The target is the polymerase nucleotidyl transferase domain-containing protein from Candidatus Acetothermia bacterium.

Target sequence: MKLLPEEKDWLDSFIGGIRRSFPGALERVMVFGSKARDDANHDSDLDVLVVLRGNEELKSRIRLLGYDLALGKDVVPSIVVYTVQEIEQRREHRSAFVEAVEREGVVVS

Starting nanobody, numbered sequentially along the chain: QVQLVESGGGSVQAGGSLRLSCAASGRTISTYAMAWFRQAPGKERENVAVIRSDGGVTYYAESVKGRFTISRDNAKNTVYLQMNSLKPEDTAVYYCAANLFNLRGLSPEANYSYWGQGTQVTVSS

Here is the predicted structure of the unmutated complex.
């Protein structure tokens, strides 16, 4: 997986921001979609999955953090936030999304 | 959070057997892919076995295939590594590791979120 410089900078800032603002909340961060497959073009979103250990109430705050960090940058993040429990439930129901992330996703945190 | 504690290490003669255990707490291991890694002196940590969270699919390093078996007992929240036909080259610190996602095959240590402190295995000639 190769990210553009501004994408990598955004991603590092986002992960760092989550850890600073919500210590202990973060379970995993993955990149998925076309960037993870190395078939992205200039206009492709940066698809990011954030998995939380719990604290479902933090989802909107985490998405807002990520979108705020993208203001004025040449990056278009698409942020999905689930809890560990939600990943487990979706796997039990054979979610196409979870299967794709497990097949093609790239661990970035 | 998941806490992992390995046990069952020790010294054994070449050709012998050991069974390592990894007791998990905090969350059930049914959610996690579980792995064993080992690190011999002066070498990088290597992934030797993986068992997926769905319980049925296992992967092994070529150096241990046919000799080592990873298994899980979700009711006891424990992962095992049965090591048979041990060789001096198997001497290492063995680590249990956990990851939320079922990764493809063996993978580097960076892909695993939770780690035990390790247990020493020493195989004498």
């Amino acid at each position: 997986m190769k990210l553009l410089p501004e994408e990598k900078d955004w991603l590092d800032s986002f992960i760092g921001g989550i850890r600073r603002s919500f210590p202990g909340a973060l379970e995993r961060v993955m990149v998925f979609g076309s960037k993870a497959r190395d078939d992205a073009n200039h206009d492709s979103d940066l698809d990011v999955l954030v998995v939380l250990r719990g604290n479902e109430e933090l989802k909107s705050r985490i998405r807002l953090l990520g979108y705020d960090l993208a203001l004025g940058k040449d990056v278009v993040p698409s942020i999905v936030v689930y809890t560990v429990q939600e990943i487990e439930q979706r796997r039990e129901h054979r979610s196409a999304f979870v299967e794709a992330v497990e097949r093609e996703g790239v661990v970035v945190s | 959070q998941v806490q992992l504690v390995e046990s069952g290490g020790g010294s054994v003669q070449a050709g012998g057997s050991l069974r390592l255990s990894c007791a998990a707490s905090g969350r059930t291991i049914s959610t996690y892919a579980m792995a064993w890694f080992r690190q011999a002196p002066g070498k990088e940590r290597e992934n030797v076995a993986v068992i997926r969270s769905d319980g049925g699919v296992t992967y092994y390093a070529e150096s241990v295939k046919g000799r080592f078996t990873i298994s899980r007992d979700n009711a006891k929240n424990t992962v095992y590594l049965q090591m048979n036909s041990l060789k001096p080259e198997d001497t290492a610190v063995y680590y249990c590791a956990a990851n939320l996602f079922n990764l493809r095959g063996l993978s580097p240590e960076a892909n695993y979120s939770y780690w035990g402190q390790g247990t020493q295995v020493t195989v004498s000639s």

Every structure and every effect on binding described here was predicted by computer, not measured.

## Step 1

The binder's first edits were R27→S + Y114→R. R27 had hydrogen-bonded to the backbone of target R53 and rested against V84, while Y114 had hydrogen-bonded to target E27 and R53. Relative to the running best, still the starting design, this variant was predicted to bind worse. No reliable pose emerged, but an arginine at 114 may have been repelled by target R53.

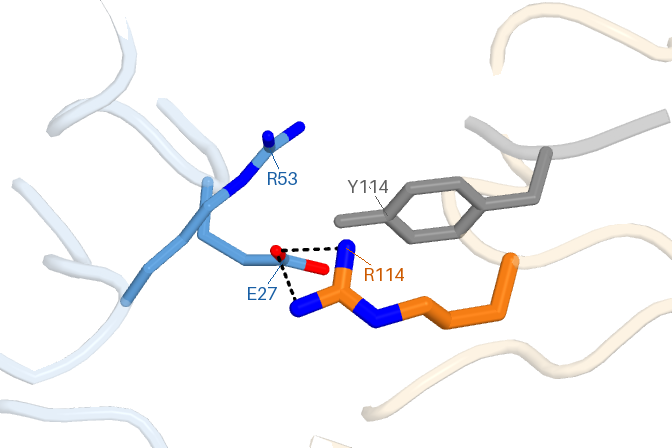
Y114→R beside target E27 and R53, with the old side chain gray, the new one orange and target residues blue. Only one of the repeated predictions is pictured each time, with dashes for its possible hydrogen bonds; the text follows the consensus of the predictions, so the two can differ.

## Step 2

A110→E + Y114→R replaced the same tyrosine, along with an alanine that grazed target R28 and V107. The predicted effect was weaker binding. The new contacts were uncertain, although the shared edit cast suspicion on Y114→R.

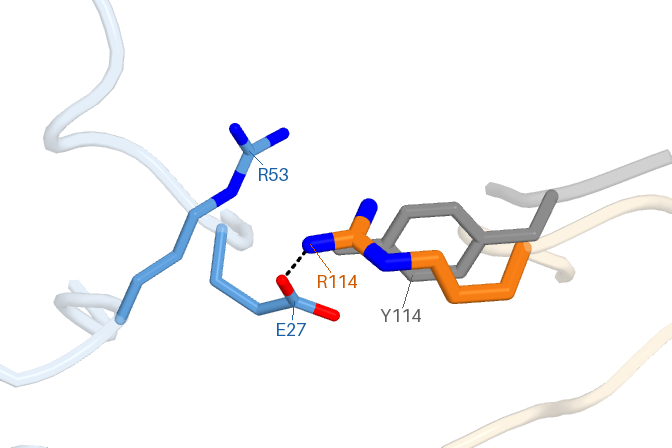
Y114→R with target E27 and R53.

## Step 3

R27→S + S113→K repeated the edit at 27 and replaced a serine hydrogen-bonded to target R28. The pair made the binder more potent in the prediction and became the running best. S27 had no lasting contact, and K113 sat near the like charge of target R53, so the contacts did not explain the gain. Binder R27 at least appeared dispensable.

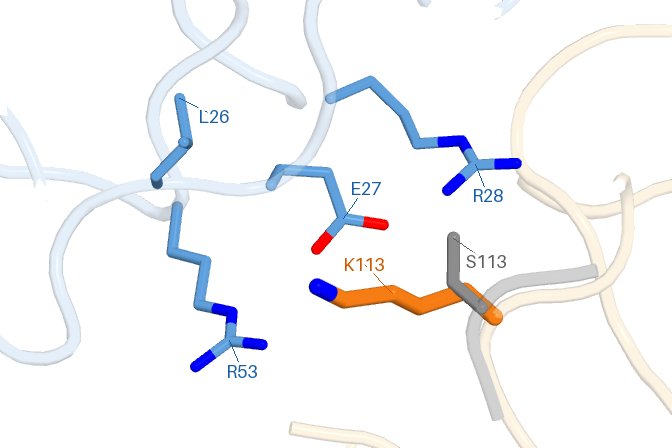
S113→K among target L26, E27, R28 and R53.

## Step 4

G105→N + A110→E changed a glycine without lasting target contact and the alanine at the edge of target R28. According to the model, binding decreased sharply. The variant could not be placed reliably, leaving the cause open, though both pairs containing A110→E had now lost ground.

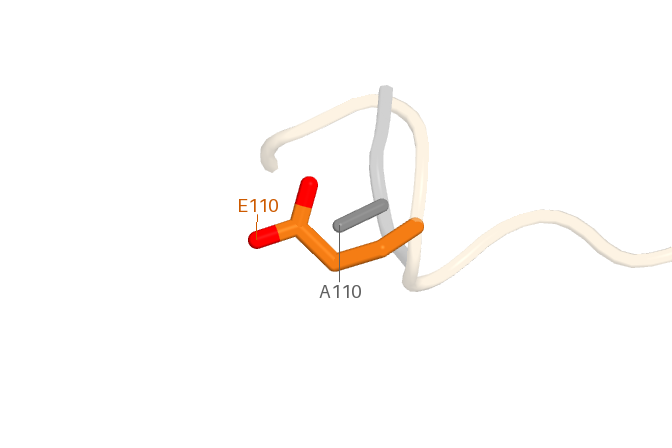
A110→E, with no target residue near enough to draw.

## Step 5

The binder was next modified by P108→S + Y114→R. P108 had no regular partner, while Y114 lay against target E27 and hydrogen-bonded to it. Predicted affinity fell steeply. R114 formed a salt bridge with target E27 but sat close to target R53, and binder T31 lost its hydrogen bond to target E88. The nearby positive charge and the lost bond may have outweighed the bridge.

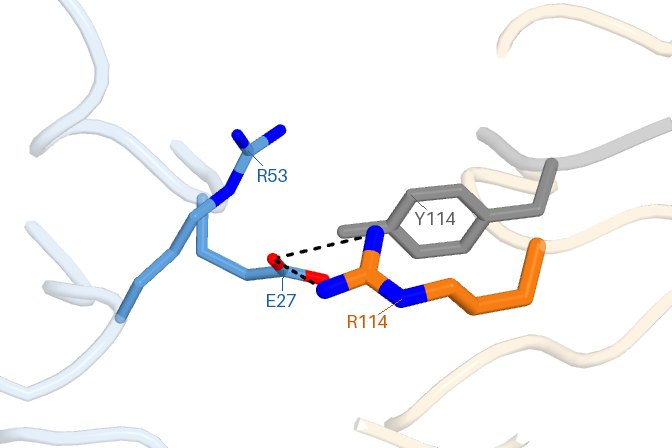
Y114→R near target E27 and R53.

## Step 6

G105→N + Y114→R replaced the unengaged glycine and the tyrosine bonded to target E27. Compared with the running best, the variant was expected to bind far worse. It had no dependable pose, but repulsion between binder R114 and target R53 was again plausible.

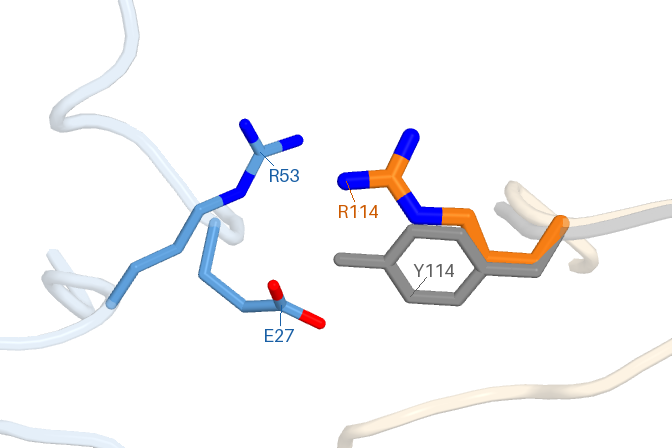
Y114→R laid onto the earlier design's pose, with target E27 and R53.

## Step 7

Y32→S + R104→L altered two light contacts: Y32 brushed target E27, and R104 brushed target E102 and R103. The expected effect was much weaker binding. No clear pose resulted, and such faint contacts hardly explained the loss. Either residue might have helped shape the binder's loops.

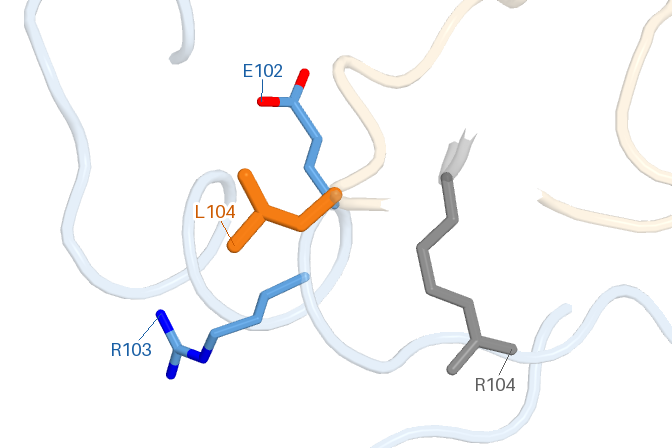
R104→L with target E102 and R103.

## Step 8

S53→T + Y114→N changed a serine that just reached target R91 and, again, the partner of target E27. The edits rendered the binder far less potent in the model, with its placement unresolved. Asparagine adds no charge, so losing the tyrosine's ring and reach may have mattered in itself, although S53→T could also have contributed.

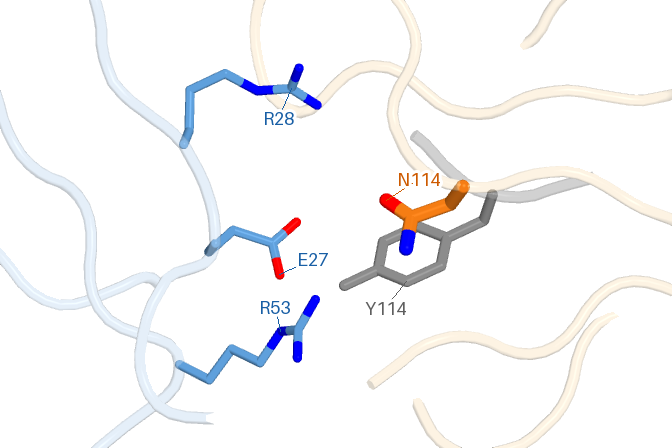
Y114→N with target E27, R28 and R53.

## Step 9

Next came N102→D + P108→S. Binder N102 had leaned on target E102 and made a backbone hydrogen bond to it, while P108 had no stable contact. Modelled binding decreased greatly. The new geometry was uncertain, but aspartate would plausibly have set one negative charge against another.

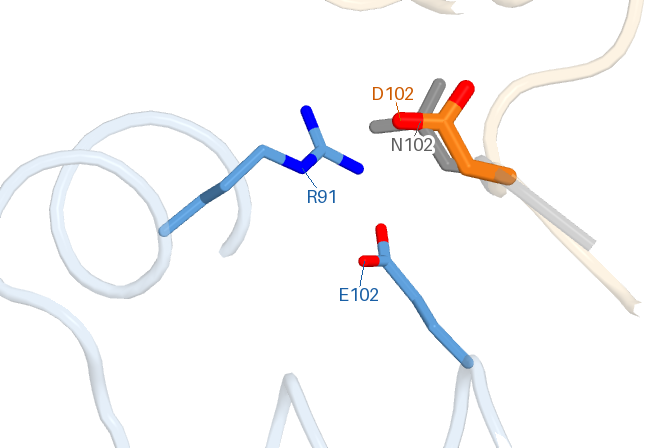
N102→D with target R91 and E102.

## Step 10

Through N99→P + S107→T, the binder gave up an asparagine hydrogen-bonded to target R28 and a serine with no lasting contact. Its predicted affinity rose, and this became the running best.

P99 only grazed target R91, and T107 stayed unengaged, but other contacts changed. Binder Y32 now lay against target R91 and hydrogen-bonded to target E88, which binder T31 released. Binder L100 traded target V84 for R28, which binder F101 left. Proline restricts the backbone and may have reshaped the CDR3 loop, though neither edit was tested alone.

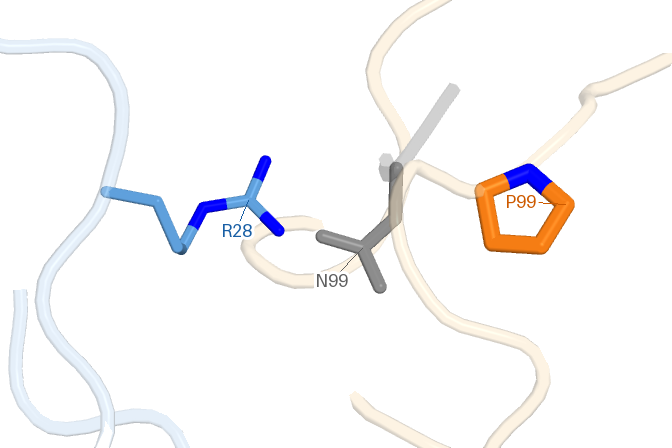
N99→P with target R28.

## Step 11

F101→Y + K113→I changed two well-connected residues. F101 had nestled among target M30, L49, V51, I87, V101 and E102. K113 by now touched target V84 and formed a salt bridge with E27. Against the running best, the variant was predicted to bind far worse. No trustworthy pose remained. A hydroxyl may have suited the largely hydrophobic pocket poorly, and isoleucine could not keep the bridge.

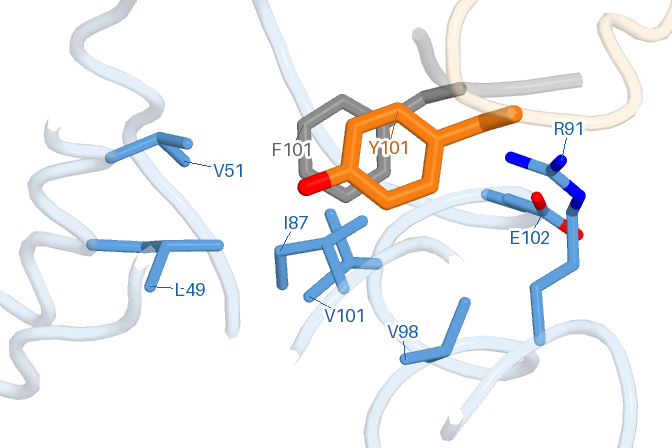
F101→Y laid onto the earlier pose, with target residues including L49, V51, I87 and V101.

## Step 12

F101→G + K113→N replaced the same pocket residue and bridging lysine. The computed result was far weaker binding. The model found no firm arrangement, but glycine would presumably have left the pocket empty, while asparagine lacked the charge to pair with target E27.

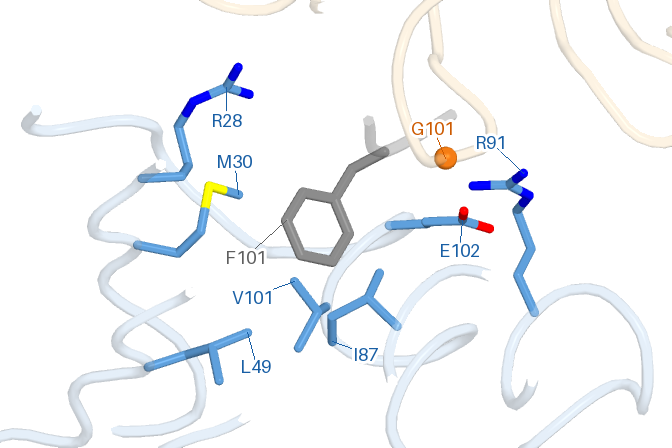
F101→G laid onto the earlier pose, with target residues including M30, L49, I87 and V101.

## Step 13

Y32→G + L103→N removed a tyrosine hydrogen-bonded to target E88 and R91 and a leucine resting on target M30 and E102. This left the binder much less potent by prediction. Its pose was undetermined; losing the ring, its hydrogen bonds or the leucine's nonpolar surface could each have contributed.

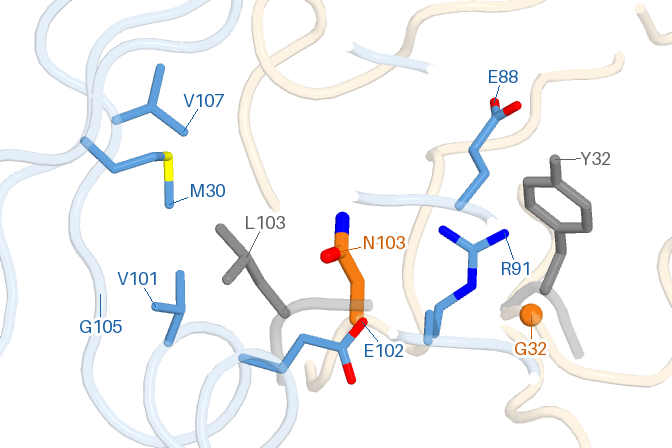
Y32→G + L103→N laid onto the earlier pose, with target residues including M30, E88, R91 and E102.

## Step 14

G105→N + Y114→R repeated the pair from step 6. G105 still had no stable contact, but Y114 now hydrogen-bonded to target E88 instead of E27. According to the model, binding increased greatly, and both edits joined the running best.

R114 formed a salt bridge with target E88, while N105 found no steady partner. Binder S27 and Y32 gained hydrogen bonds to target E92. Meanwhile, binder Y32 lost its bond to target E88, T31 its backbone bond to target R91, and L100 its contact with target V51.

Only N99→P + S107→T distinguished this variant from that of step 6. Those edits seem to have moved position 114 to where arginine could reach a glutamate without meeting target R53. The same edits can thus have opposite effects in different backgrounds.

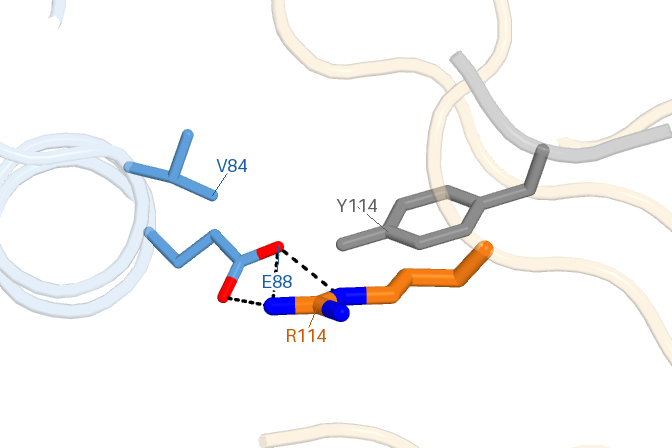
Y114→R with target V84 and E88.

## Step 15

T28→D + N111→S modified a threonine without lasting contact and an asparagine that skimmed target R28. Computed affinity fell a long way. D28 remained unengaged and S111 still skimmed that arginine. Binder L100 lost contact with target R28, while binder L103 gained contact with target E102. These small changes did not account for so large a loss.

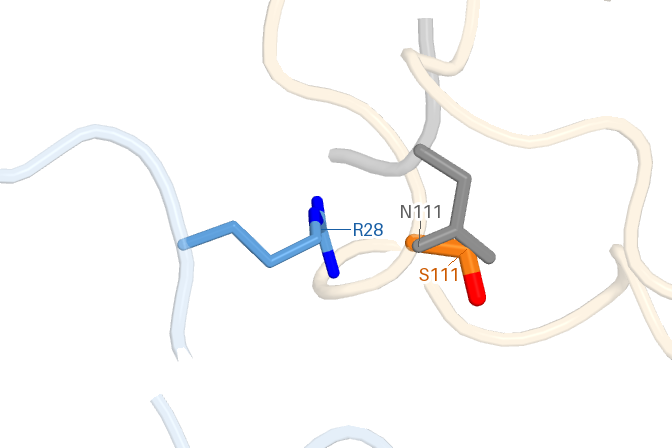
N111→S with target R28.

## Step 16

L100→M + R114→H followed. L100 had touched target R28, V84 and I87, with a backbone hydrogen bond to R91, and R114 had paired with target E88. Relative to the running best, modelled binding was far worse. The binder shifted position, neither new residue held a contact, and binder T31 left target E92. Flexible methionine may have fitted less well than branched leucine, and mostly neutral histidine was unlikely to sustain the salt bridge.

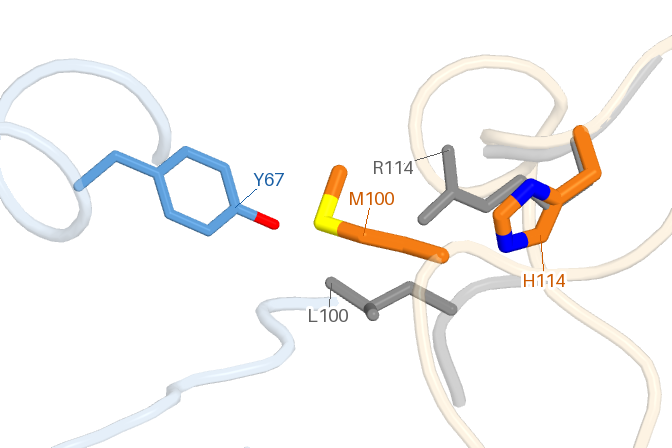
L100→M + R114→H with the old binder laid onto the new pose, showing target Y67.

## Step 17

S27→N + F101→Q replaced the serine bonded to target E92 and the phenylalanine, whose pocket now included target V98. The predicted effect was much weaker binding. No convincing pose formed. Burying a polar amide was probably costly, though the edit at 27 may have shared responsibility.

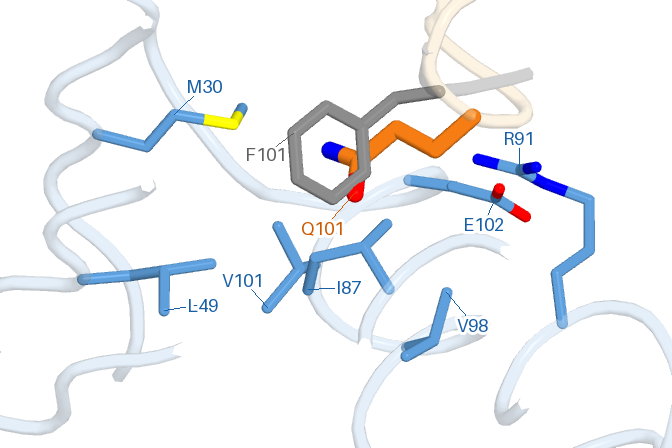
F101→Q laid onto the earlier pose, with target residues including M30, L49, I87 and V98.

## Step 18

F101→D + L103→M changed the pocket residue and a leucine now only lightly touching target M30, E102 and V107. The pair was predicted to make the binder far less potent. Its contacts could not be established, but a negative charge among hydrophobic residues and beside target E102 was the likelier problem.

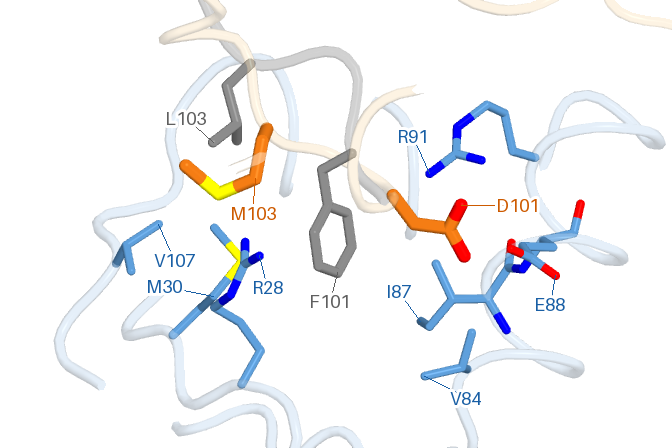
F101→D + L103→M laid onto the earlier pose, with target residues including R28, M30, I87 and V107.

## What the target favored

The best design came from step 14 and was predicted to bind far better than the start, in a confidently modelled pose. It carried R27→S + N99→P + G105→N + S107→T + S113→K + Y114→R.

Final sequence: QVQLVESGGGSVQAGGSLRLSCAASGSTISTYAMAWFRQAPGKERENVAVIRSDGGVTYYAESVKGRFTISRDNAKNTVYLQMNSLKPEDTAVYYCAAPLFNLRNLTPEANYKRWGQGTQVTVSS

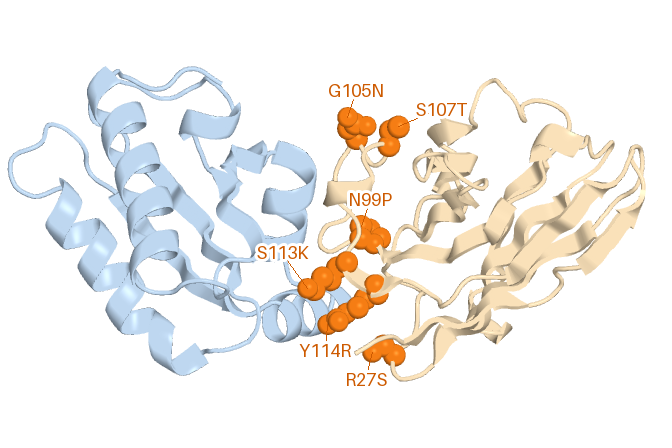
The final complex, with the target pale blue, the binder pale orange and side chains that differ from the start as orange spheres.

The predictions favored a hydrophobic center: binder F101 in the pocket around target M30, L49, V51, I87, V98 and V101, with binder L100 alongside. They favored positive side chains at binder 113 and 114, paired with target E27 and E88, although R114 was part of a gain only once P99 and T107 were present. In the best model, a small polar S27 and an aromatic Y32 hydrogen-bonded to target E92, and a neutral N102 lay against target E102.

The predictions argued against a polar, charged or tiny residue at binder 101, shrinking binder Y32, and acidic residues at binder 102 or 110. They also disfavored arginine at 114 while that position faced target R53. Because every edit came paired with another, these single-position preferences remain inferences.